# Reading a minibinder interface on a PF11367 family protein

A tyrosine lies on one of the target's strands, with an isoleucine nearby and a leucine and methionine farther along a surface dotted with charges. The target is a PF11367 family protein from Lachnoanaerobaculum, and a 74-residue minibinder meets it mainly through helices 3 and 4.

Target sequence: MVTYADIIKEVNLILKREYPDIKRYGNDTVDNAVPPYFFVEVVPLGISRESKNILKKSCSVKITFVQKTIKQVEALNVIEHIFEVLGMTLDIGSRKLLVSDYSHEYIEDHGNIPQISFSLEWYESTEYHDGEKMMDISLKVERKE

Starting binder: GAEEAIKELEQLKKEYPEFAGDIDKIIDYINEDDGTEEDFYAVEDLLYDFAEKTNLPNKTLRRLLRLLAQRVNQ

Modelled complex:
Amino acid sequence: MVTYADIIKEVNLILKREYPDIKRYGNDTVDNAVPPYFFVEVVPLGISRESKNILKKSCSVKITFVQKTIKQVEALNVIEHIFEVLGMTLDIGSRKLLVSDYSHEYIEDHGNIPQISFSLEWYESTEYHDGEKMMDISLKVERKE
Amino acid sequence: GAEEAIKELEQLKKEYPEFAGDIDKIIDYINEDDGTEEDFYAVEDLLYDFAEKTNLPNKTLRRLLRLLAQRVNQ
């Protein structure tokens, strides 16, 4: 089962790998953050039933880049680079989640803080299965190949 | 359903002839599987691998995934 914590963890790992000198904060930790930093948010969006046993779930990921000094070229380079690294899917280890609707906007008082947004969507079983389901899926794929 | 997904995959071989083998592997899996949720996740992985190699449009990928998800355990 995919959790929002798994998503946040992987987004943070990508940001840490690509920008090791820029700290990352979430809603619980952003108080007293000192620029430069990334602020990562996950917003649940929708759930739809695709079959008797399969739901489609989605969420939005927002990455706010707060600069120490406002530098437009640096912001544009970060936006473009994260898009290139992110690609078509976010791999959280146990699953791949489809990435879509990548965009950016500028927020806050003077419209000078870049915020990246993208959506994730994935399928989830509705049946109760005790843990290990993701491991079982990986093993089954290997056997069928 | 599975018939529609296979038909679309057969059409994709015309657009991606160098990946016809990859597409045939996916079709073979769909024809041989038991239609379980685990089978769907396995095909999902194959479709993502294909889509990443080919830069398949998300619209096409979503349509294939939806067709296959709809057949899980009927």
């Amino acid at each position: 089962m995919v959790t929002y914590a798994d998503i946040i963890k992987e987004v943070n790992l990508i940001l840490k790998r690509e920008y090791p000198d820029i700290k990352r904060y979430g809603n619980d930790t952003v108080d007293n953050a000192v620029p430069p930093y990334f602020f990562v948010e996950v917003v649940p969006l929708g759930i739809s039933r695709e079959s008797k046993n399969i739901l489609k779930k989605s969420c939005s990921v927002k990455i706010t880049f707060v600069q120490k000094t406002i530098k437009q070229v640096e912001a544009l380079n970060v936006i473009e680079h994260i898009f290139e690294v992110l690609g078509m899917t976010l791999d959280i280890g146990s699953r791949k989640l489809l990435v879509s609707d990548y965009s950016h906007e500028y927020i806050e008082d003077h419209g000078n803080i870049p915020q990246i947004s993208f959506s994730l969507e994935w399928y989830e079983s509705t049946e109760y299965h005790d843990g290990e389901k993701m491991m079982d899926i990986s093993l089954k794929v290997e056997r069928k190949e | 359903g599975a018939e529609e997904a296979i038909k679309e995959l057969e059409q994709l071989k015309k657009e991606y002839p160098e990946f016809a083998g990859d597409i045939d592997k996916i079709i073979d899996y769909i024809n041989e599987d038991d239609g379980t949720e685990e089978d769907f996740y396995a095909v999902e992985d194959l479709l993502y691998d294909f889509a990443e190699k080919t830069n398949l449009p998300n619209k096409t990928l979503r349509r294939l995934l939806r067709l296959l998800a709809q057949r899980v355990n009927q």

Every structure here is a model, and every effect on binding is computed from those models rather than measured. Each candidate makes one or two swaps in the incumbent, the best binder design so far, and is compared with it.

## 1. T36E and A51I

Binder Thr36, in a loop, has no steady partner, while Ala51 on helix 3 rests against target Met88. What follows from enlarging both?

Prediction: The modelled interface deteriorates sharply. Glu36 forms a salt bridge with target Lys140, and Ile51 still meets Met88. Branched isoleucine may fit poorly there, but either swap could be responsible.

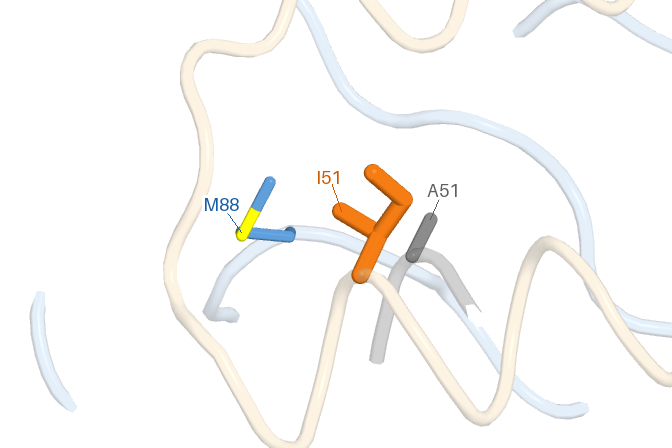
A51I beside target Met88, with the old side chain gray, the new one orange and the target blue. These views use one predicted model apiece and draw its polar contacts as dashes; only those that persist from model to model count as bonds in the text.

## 2. L56D

Leu56, in a binder loop, grazes target Met88. Can aspartate take its place?

Prediction: This swap is computed to be highly unfavorable. The binder can no longer be placed reliably. A charge near methionine may be costly, or the loop may need leucine to hold its shape.

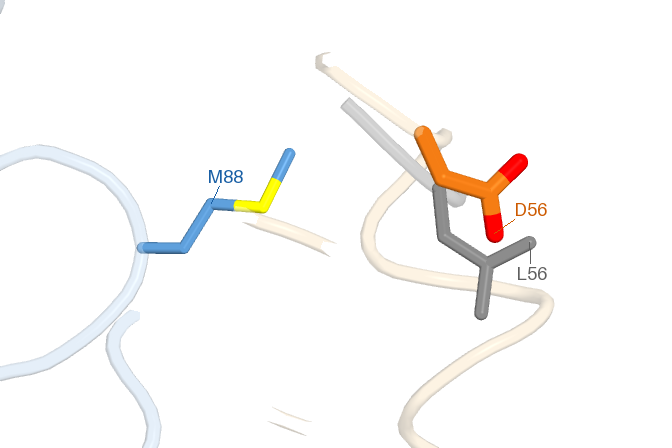
L56D next to target Met88.

## 3. E38D and Y41M

On binder helix 3, Glu38 has no lasting contact, while Tyr41 leans on target Arg95 and hydrogen-bonds to the Ser125 backbone. How do aspartate and methionine compare?

Prediction: The candidate is a poorer predicted binder. Asp38 stays unpaired, and Met41 lies along target Tyr123, Glu124 and Ser125 instead of Arg95. A flexible chain may replace a flat ring imperfectly.

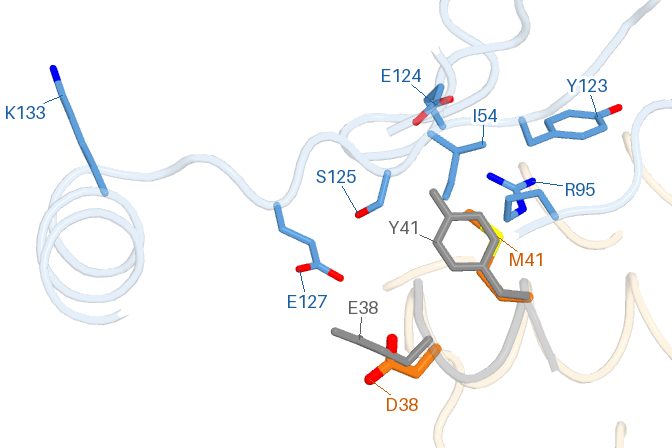
Y41M and E38D, with target residues including Arg95, Tyr123, Glu124 and Ser125.

## 4. Y41T and L46K

Binder Tyr41, the partner of target Arg95 and Ser125, becomes threonine, and Leu46, without a steady target contact, becomes lysine. What happens?

Prediction: The pair is predicted to be severely damaging. Neither new residue engages the target, and binder Ala69 loses its backbone hydrogen bond to target Ser51. Threonine is probably too short, though lysine could also unsettle helix 3.

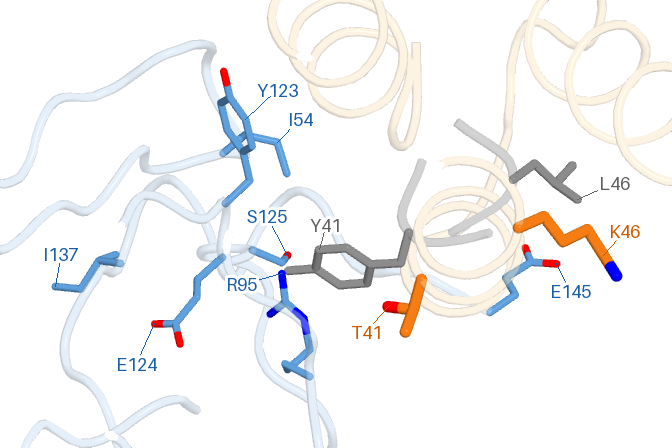
Y41T and L46K, with target residues including Ile54, Arg95, Tyr123 and Ser125.

## 5. E37A and Y41F

Binder Glu37 and Tyr41, both on helix 3, each hydrogen-bond to target Ser125. What if their polar groups go?

Prediction: The modelled interface improves, making this the incumbent. Ala37 only brushes target Ile54 and Ser125, but Phe41 nestles among Ile54, Arg95, Tyr123, Glu124 and Ser125. Without its hydroxyl, the ring may settle more fully, although the two swaps share the credit.

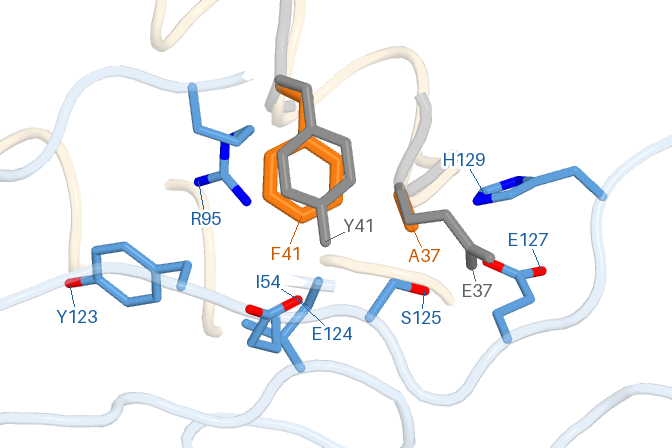
Y41F and E37A near target Ile54, Arg95, Tyr123, Glu124 and Ser125.

## 6. E38D and F40V

Binder Glu38 now skims target His129, and Phe40 on helix 3 presses against target Tyr123. What does shortening both do?

Prediction: The combination is computed to be unfavorable. Neither Asp38 nor Val40 keeps a steady contact. Lost aromatic packing is a likely cause, though E38D also appeared in candidate 3 and may contribute.

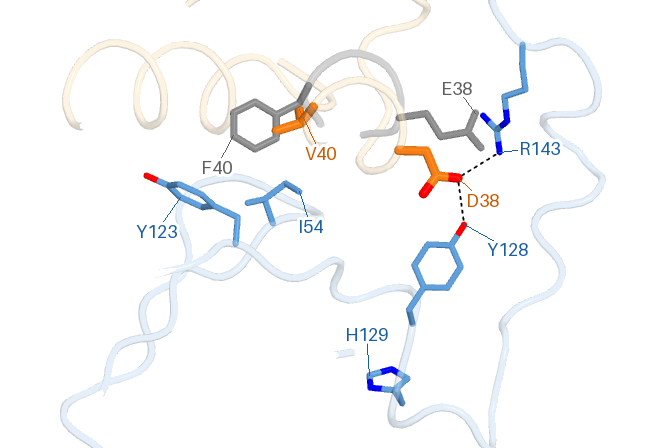
E38D and F40V, with target residues including Ile54, Tyr123 and His129.

## 7. A37N and L65Y

Binder Ala37 lightly touches target Ile54 and Ser125, while Leu65 on helix 4 meets target Tyr123. How do larger, more polar residues fare?

Prediction: The modelled interface deteriorates. Asn37 hydrogen-bonds to target Ser125, and Tyr65 spans target Leu98 and Tyr123. However, binder Arg62 loses its hydrogen bond to target Ser100 and its packing against Glu121, suggesting that the new ring disturbs a neighbor.

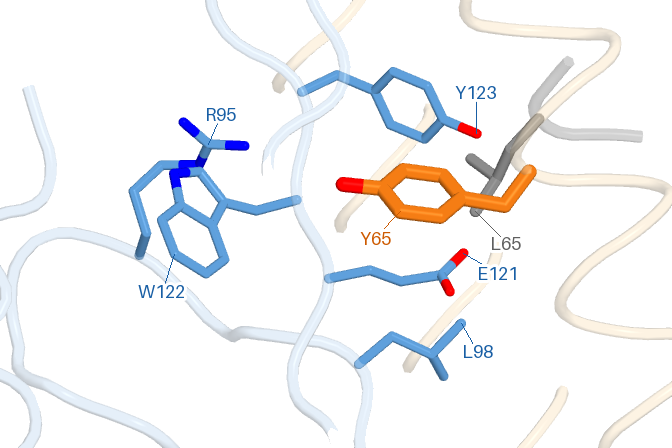
L65Y among target Arg95, Leu98, Glu121, Trp122 and Tyr123.

## 8. N58V and N73L

Asn58 on binder helix 4 hydrogen-bonds to the backbone of target Val99, and loop residue Asn73 just reaches target Asn53. What if both turn hydrophobic?

Prediction: The swaps are predicted to be tolerated, with no clear gain, so the incumbent stays. Val58 skims target Leu98, Val99 and Ser100, and Leu73 grazes target Lys52 and Asn53. The hydrogen bond seems dispensable in this setting.

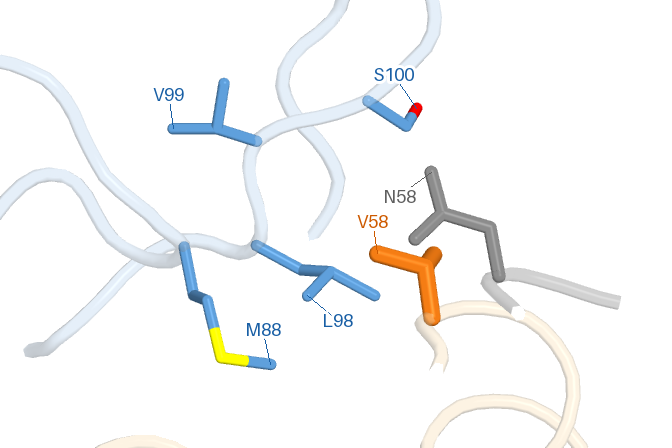
N58V with target Met88, Leu98, Val99 and Ser100.

## 9. A69L

Ala69 on binder helix 4 sits against target Tyr123 and makes a backbone hydrogen bond to Ser51. How does leucine compare?

Prediction: Leucine makes a poorer predicted binder. It contacts target Glu50, Ile54 and Tyr123, but the Ser51 bond disappears and binder Tyr48 leaves target Leu98. Alanine probably lets the helix approach more closely.

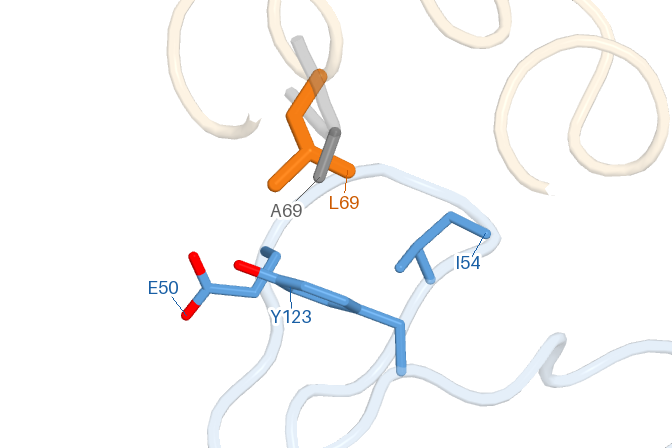
A69L beside target Glu50, Ile54 and Tyr123.

## 10. A37L and N58H

Binder Ala37 lies at the edge of target Ile54 and Ser125, and Asn58 bonds to the backbone of target Val99. What does added bulk bring?

Prediction: Computed binding is essentially unchanged, and neither swap is kept. Leu37 rests on target Asn53, Ile54 and Ser125. His58 preserves the backbone bond and contacts target Met88, Leu98 and Ser100. The contacts do not explain why nothing is gained.

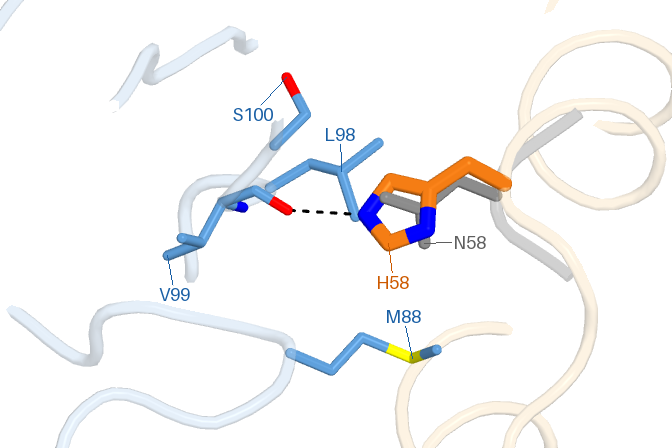
N58H alongside target Met88, Leu98, Val99 and Ser100.

## 11. R62Y and A69W

On binder helix 4, Arg62 hydrogen-bonds to target Ser100 and forms a salt bridge with Glu121, while Ala69 adjoins target Ser51 and Tyr123. Do aromatic rings suit these positions?

Prediction: Together they are predicted to be very damaging. No dependable binding arrangement emerges. Since even leucine is unfavorable at position 69, crowding by tryptophan is plausible, though tyrosine may also contribute.

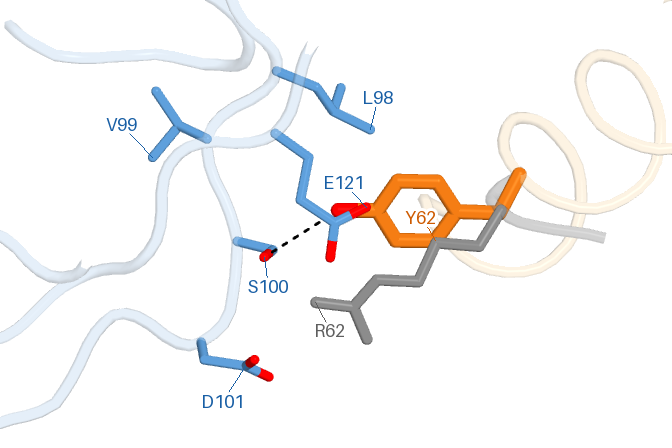
R62Y near target Leu98, Ser100, Asp101 and Glu121.

## 12. A37N and Q70N

Binder Ala37 makes glancing contact with target Ile54 and Ser125, as Gln70 on helix 4 does with target Glu50 and Ser51. What comes of asparagine at both?

Prediction: The result is computed to be unfavorable. Asn37 settles against Ile54 and Ser125, and Asn70 remains peripheral. Binder Arg66 loses a salt bridge to target Glu50, which may account for the decline.

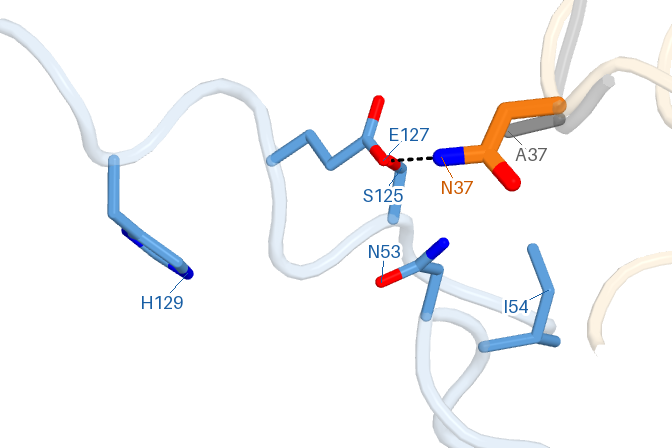
A37N, with target residues including Asn53, Ile54 and Ser125.

## 13. E52K

Glu52 on binder helix 3 hydrogen-bonds to target Thr89 and forms a salt bridge with Lys96. What does reversing its charge do?

Prediction: The reversal is predicted to be advantageous and joins the incumbent. Lys52 keeps the Thr89 bond and pairs with target Asp91, while binder Asp45 takes over target Lys96. The benefit probably comes from giving both target charges a partner.

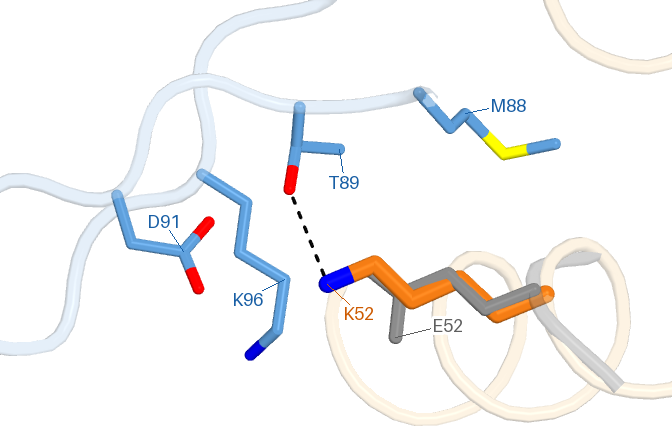
E52K among target Met88, Thr89, Asp91 and Lys96.

## 14. D45E and R62Q

Binder Asp45 pairs with target Lys96, and Arg62 engages target Ser100 and Glu121. What happens with a longer acid and a neutral amide?

Prediction: This is a better predicted binder, and both swaps carry forward. Glu45 hardly reaches Lys96, but Gln62 hydrogen-bonds to Glu121 and lies against target Leu98. Binder Leu61 gains target Met88 and Leu98, and binder Asn58 bonds to Ser100, although binder Leu65 leaves target Tyr123. Closer packing may outweigh the lost salt bridges, but neither swap is tested alone.

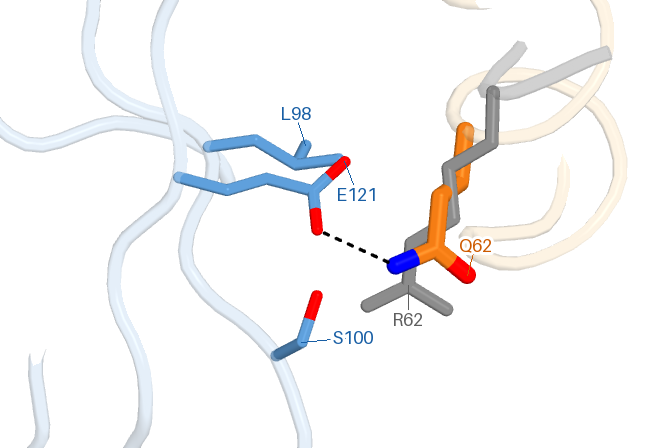
R62Q beside target Leu98, Ser100 and Glu121.

## 15. E15Q and Y48I

Glu15 on binder helix 1 has no steady target partner, whereas Tyr48 on helix 3 covers target Thr89, Lys96 and Leu98. How do glutamine and isoleucine fare?

Prediction: The modelled interface deteriorates. Gln15 remains unengaged, and Ile48 keeps Lys96 and Leu98 but misses Thr89. Binder Phe41 and Glu44 both release target Arg95, and binder Ala51 leaves target Met88. Tyrosine may therefore help seat the whole helix.

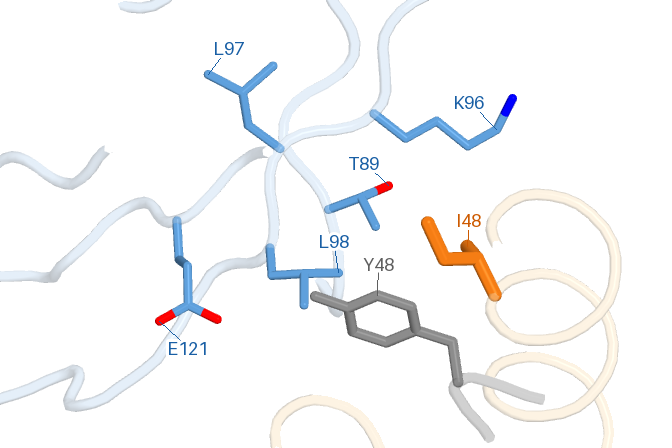
Y48I, with target residues including Thr89, Lys96 and Leu98.

## 16. E45D and N58L

Binder Glu45 brushes target Lys96, while Asn58 hydrogen-bonds to target Ser100 and the Val99 backbone. What if aspartate returns and leucine replaces the amide?

Prediction: The pair is computed to be unfavorable. Asp45 regains the Lys96 salt bridge, but binder Lys52 loses its bridge to target Asp91. Leu58 contacts target Leu98 and Ser100 without hydrogen bonds. Because valine was tolerated here earlier, the lost bonds may be only part of the reason.

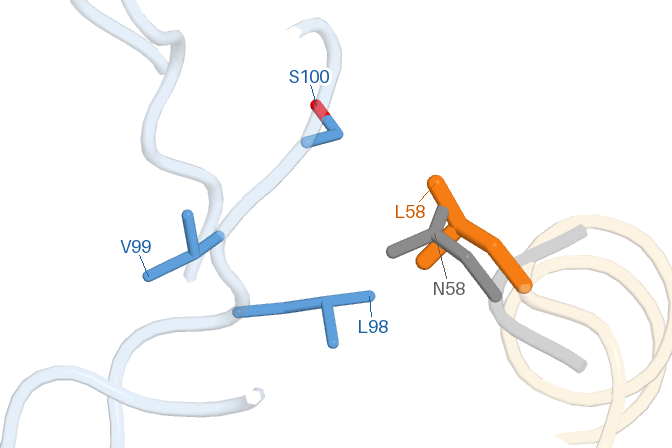
N58L next to target Leu98, Val99 and Ser100.

## What this target wants

Candidate 14 is the best overall and a far better predicted binder than the start. It carries E37A, Y41F, D45E, E52K and R62Q, and its interface is modelled with confidence.

Final binder: GAEEAIKELEQLKKEYPEFAGDIDKIIDYINEDDGTAEDFFAVEELLYDFAKKTNLPNKTLQRLLRLLAQRVNQ

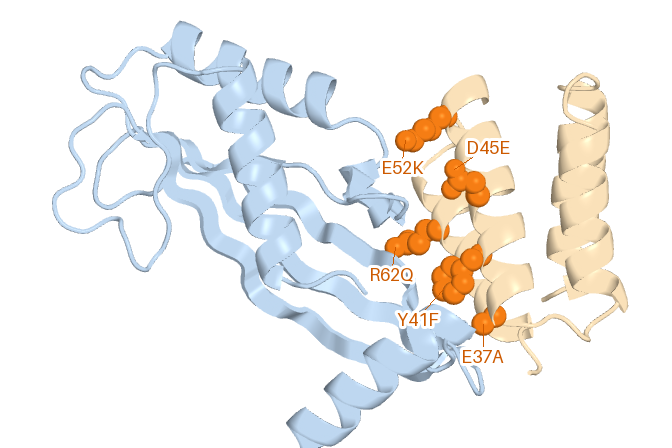
The final complex, with the target pale blue, the binder pale orange and side chains that differ from the start as orange spheres.

On binder helix 3, the predictions favor aromatic rings: Phe40 and Phe41 around target Ile54 and Tyr123, and Tyr48 across target Thr89, Lys96 and Leu98. Complementary charges accompany them, with binder Glu44 meeting target Arg95 and binder Lys52 meeting target Asp91.

On helix 4, they favor a design with hydrophobic Leu61 against target Met88 and Leu98, polar Gln62 bonded to target Glu121, and small Ala69 beside target Ser51. Binder Asn58 supplies hydrogen bonds, though its position tolerates some variety.

The predictions argue against aspartate at binder position 56 and bulk at 69. Less directly, since the evidence comes from paired swaps, they also discourage removing the rings at 40, 41 and 48.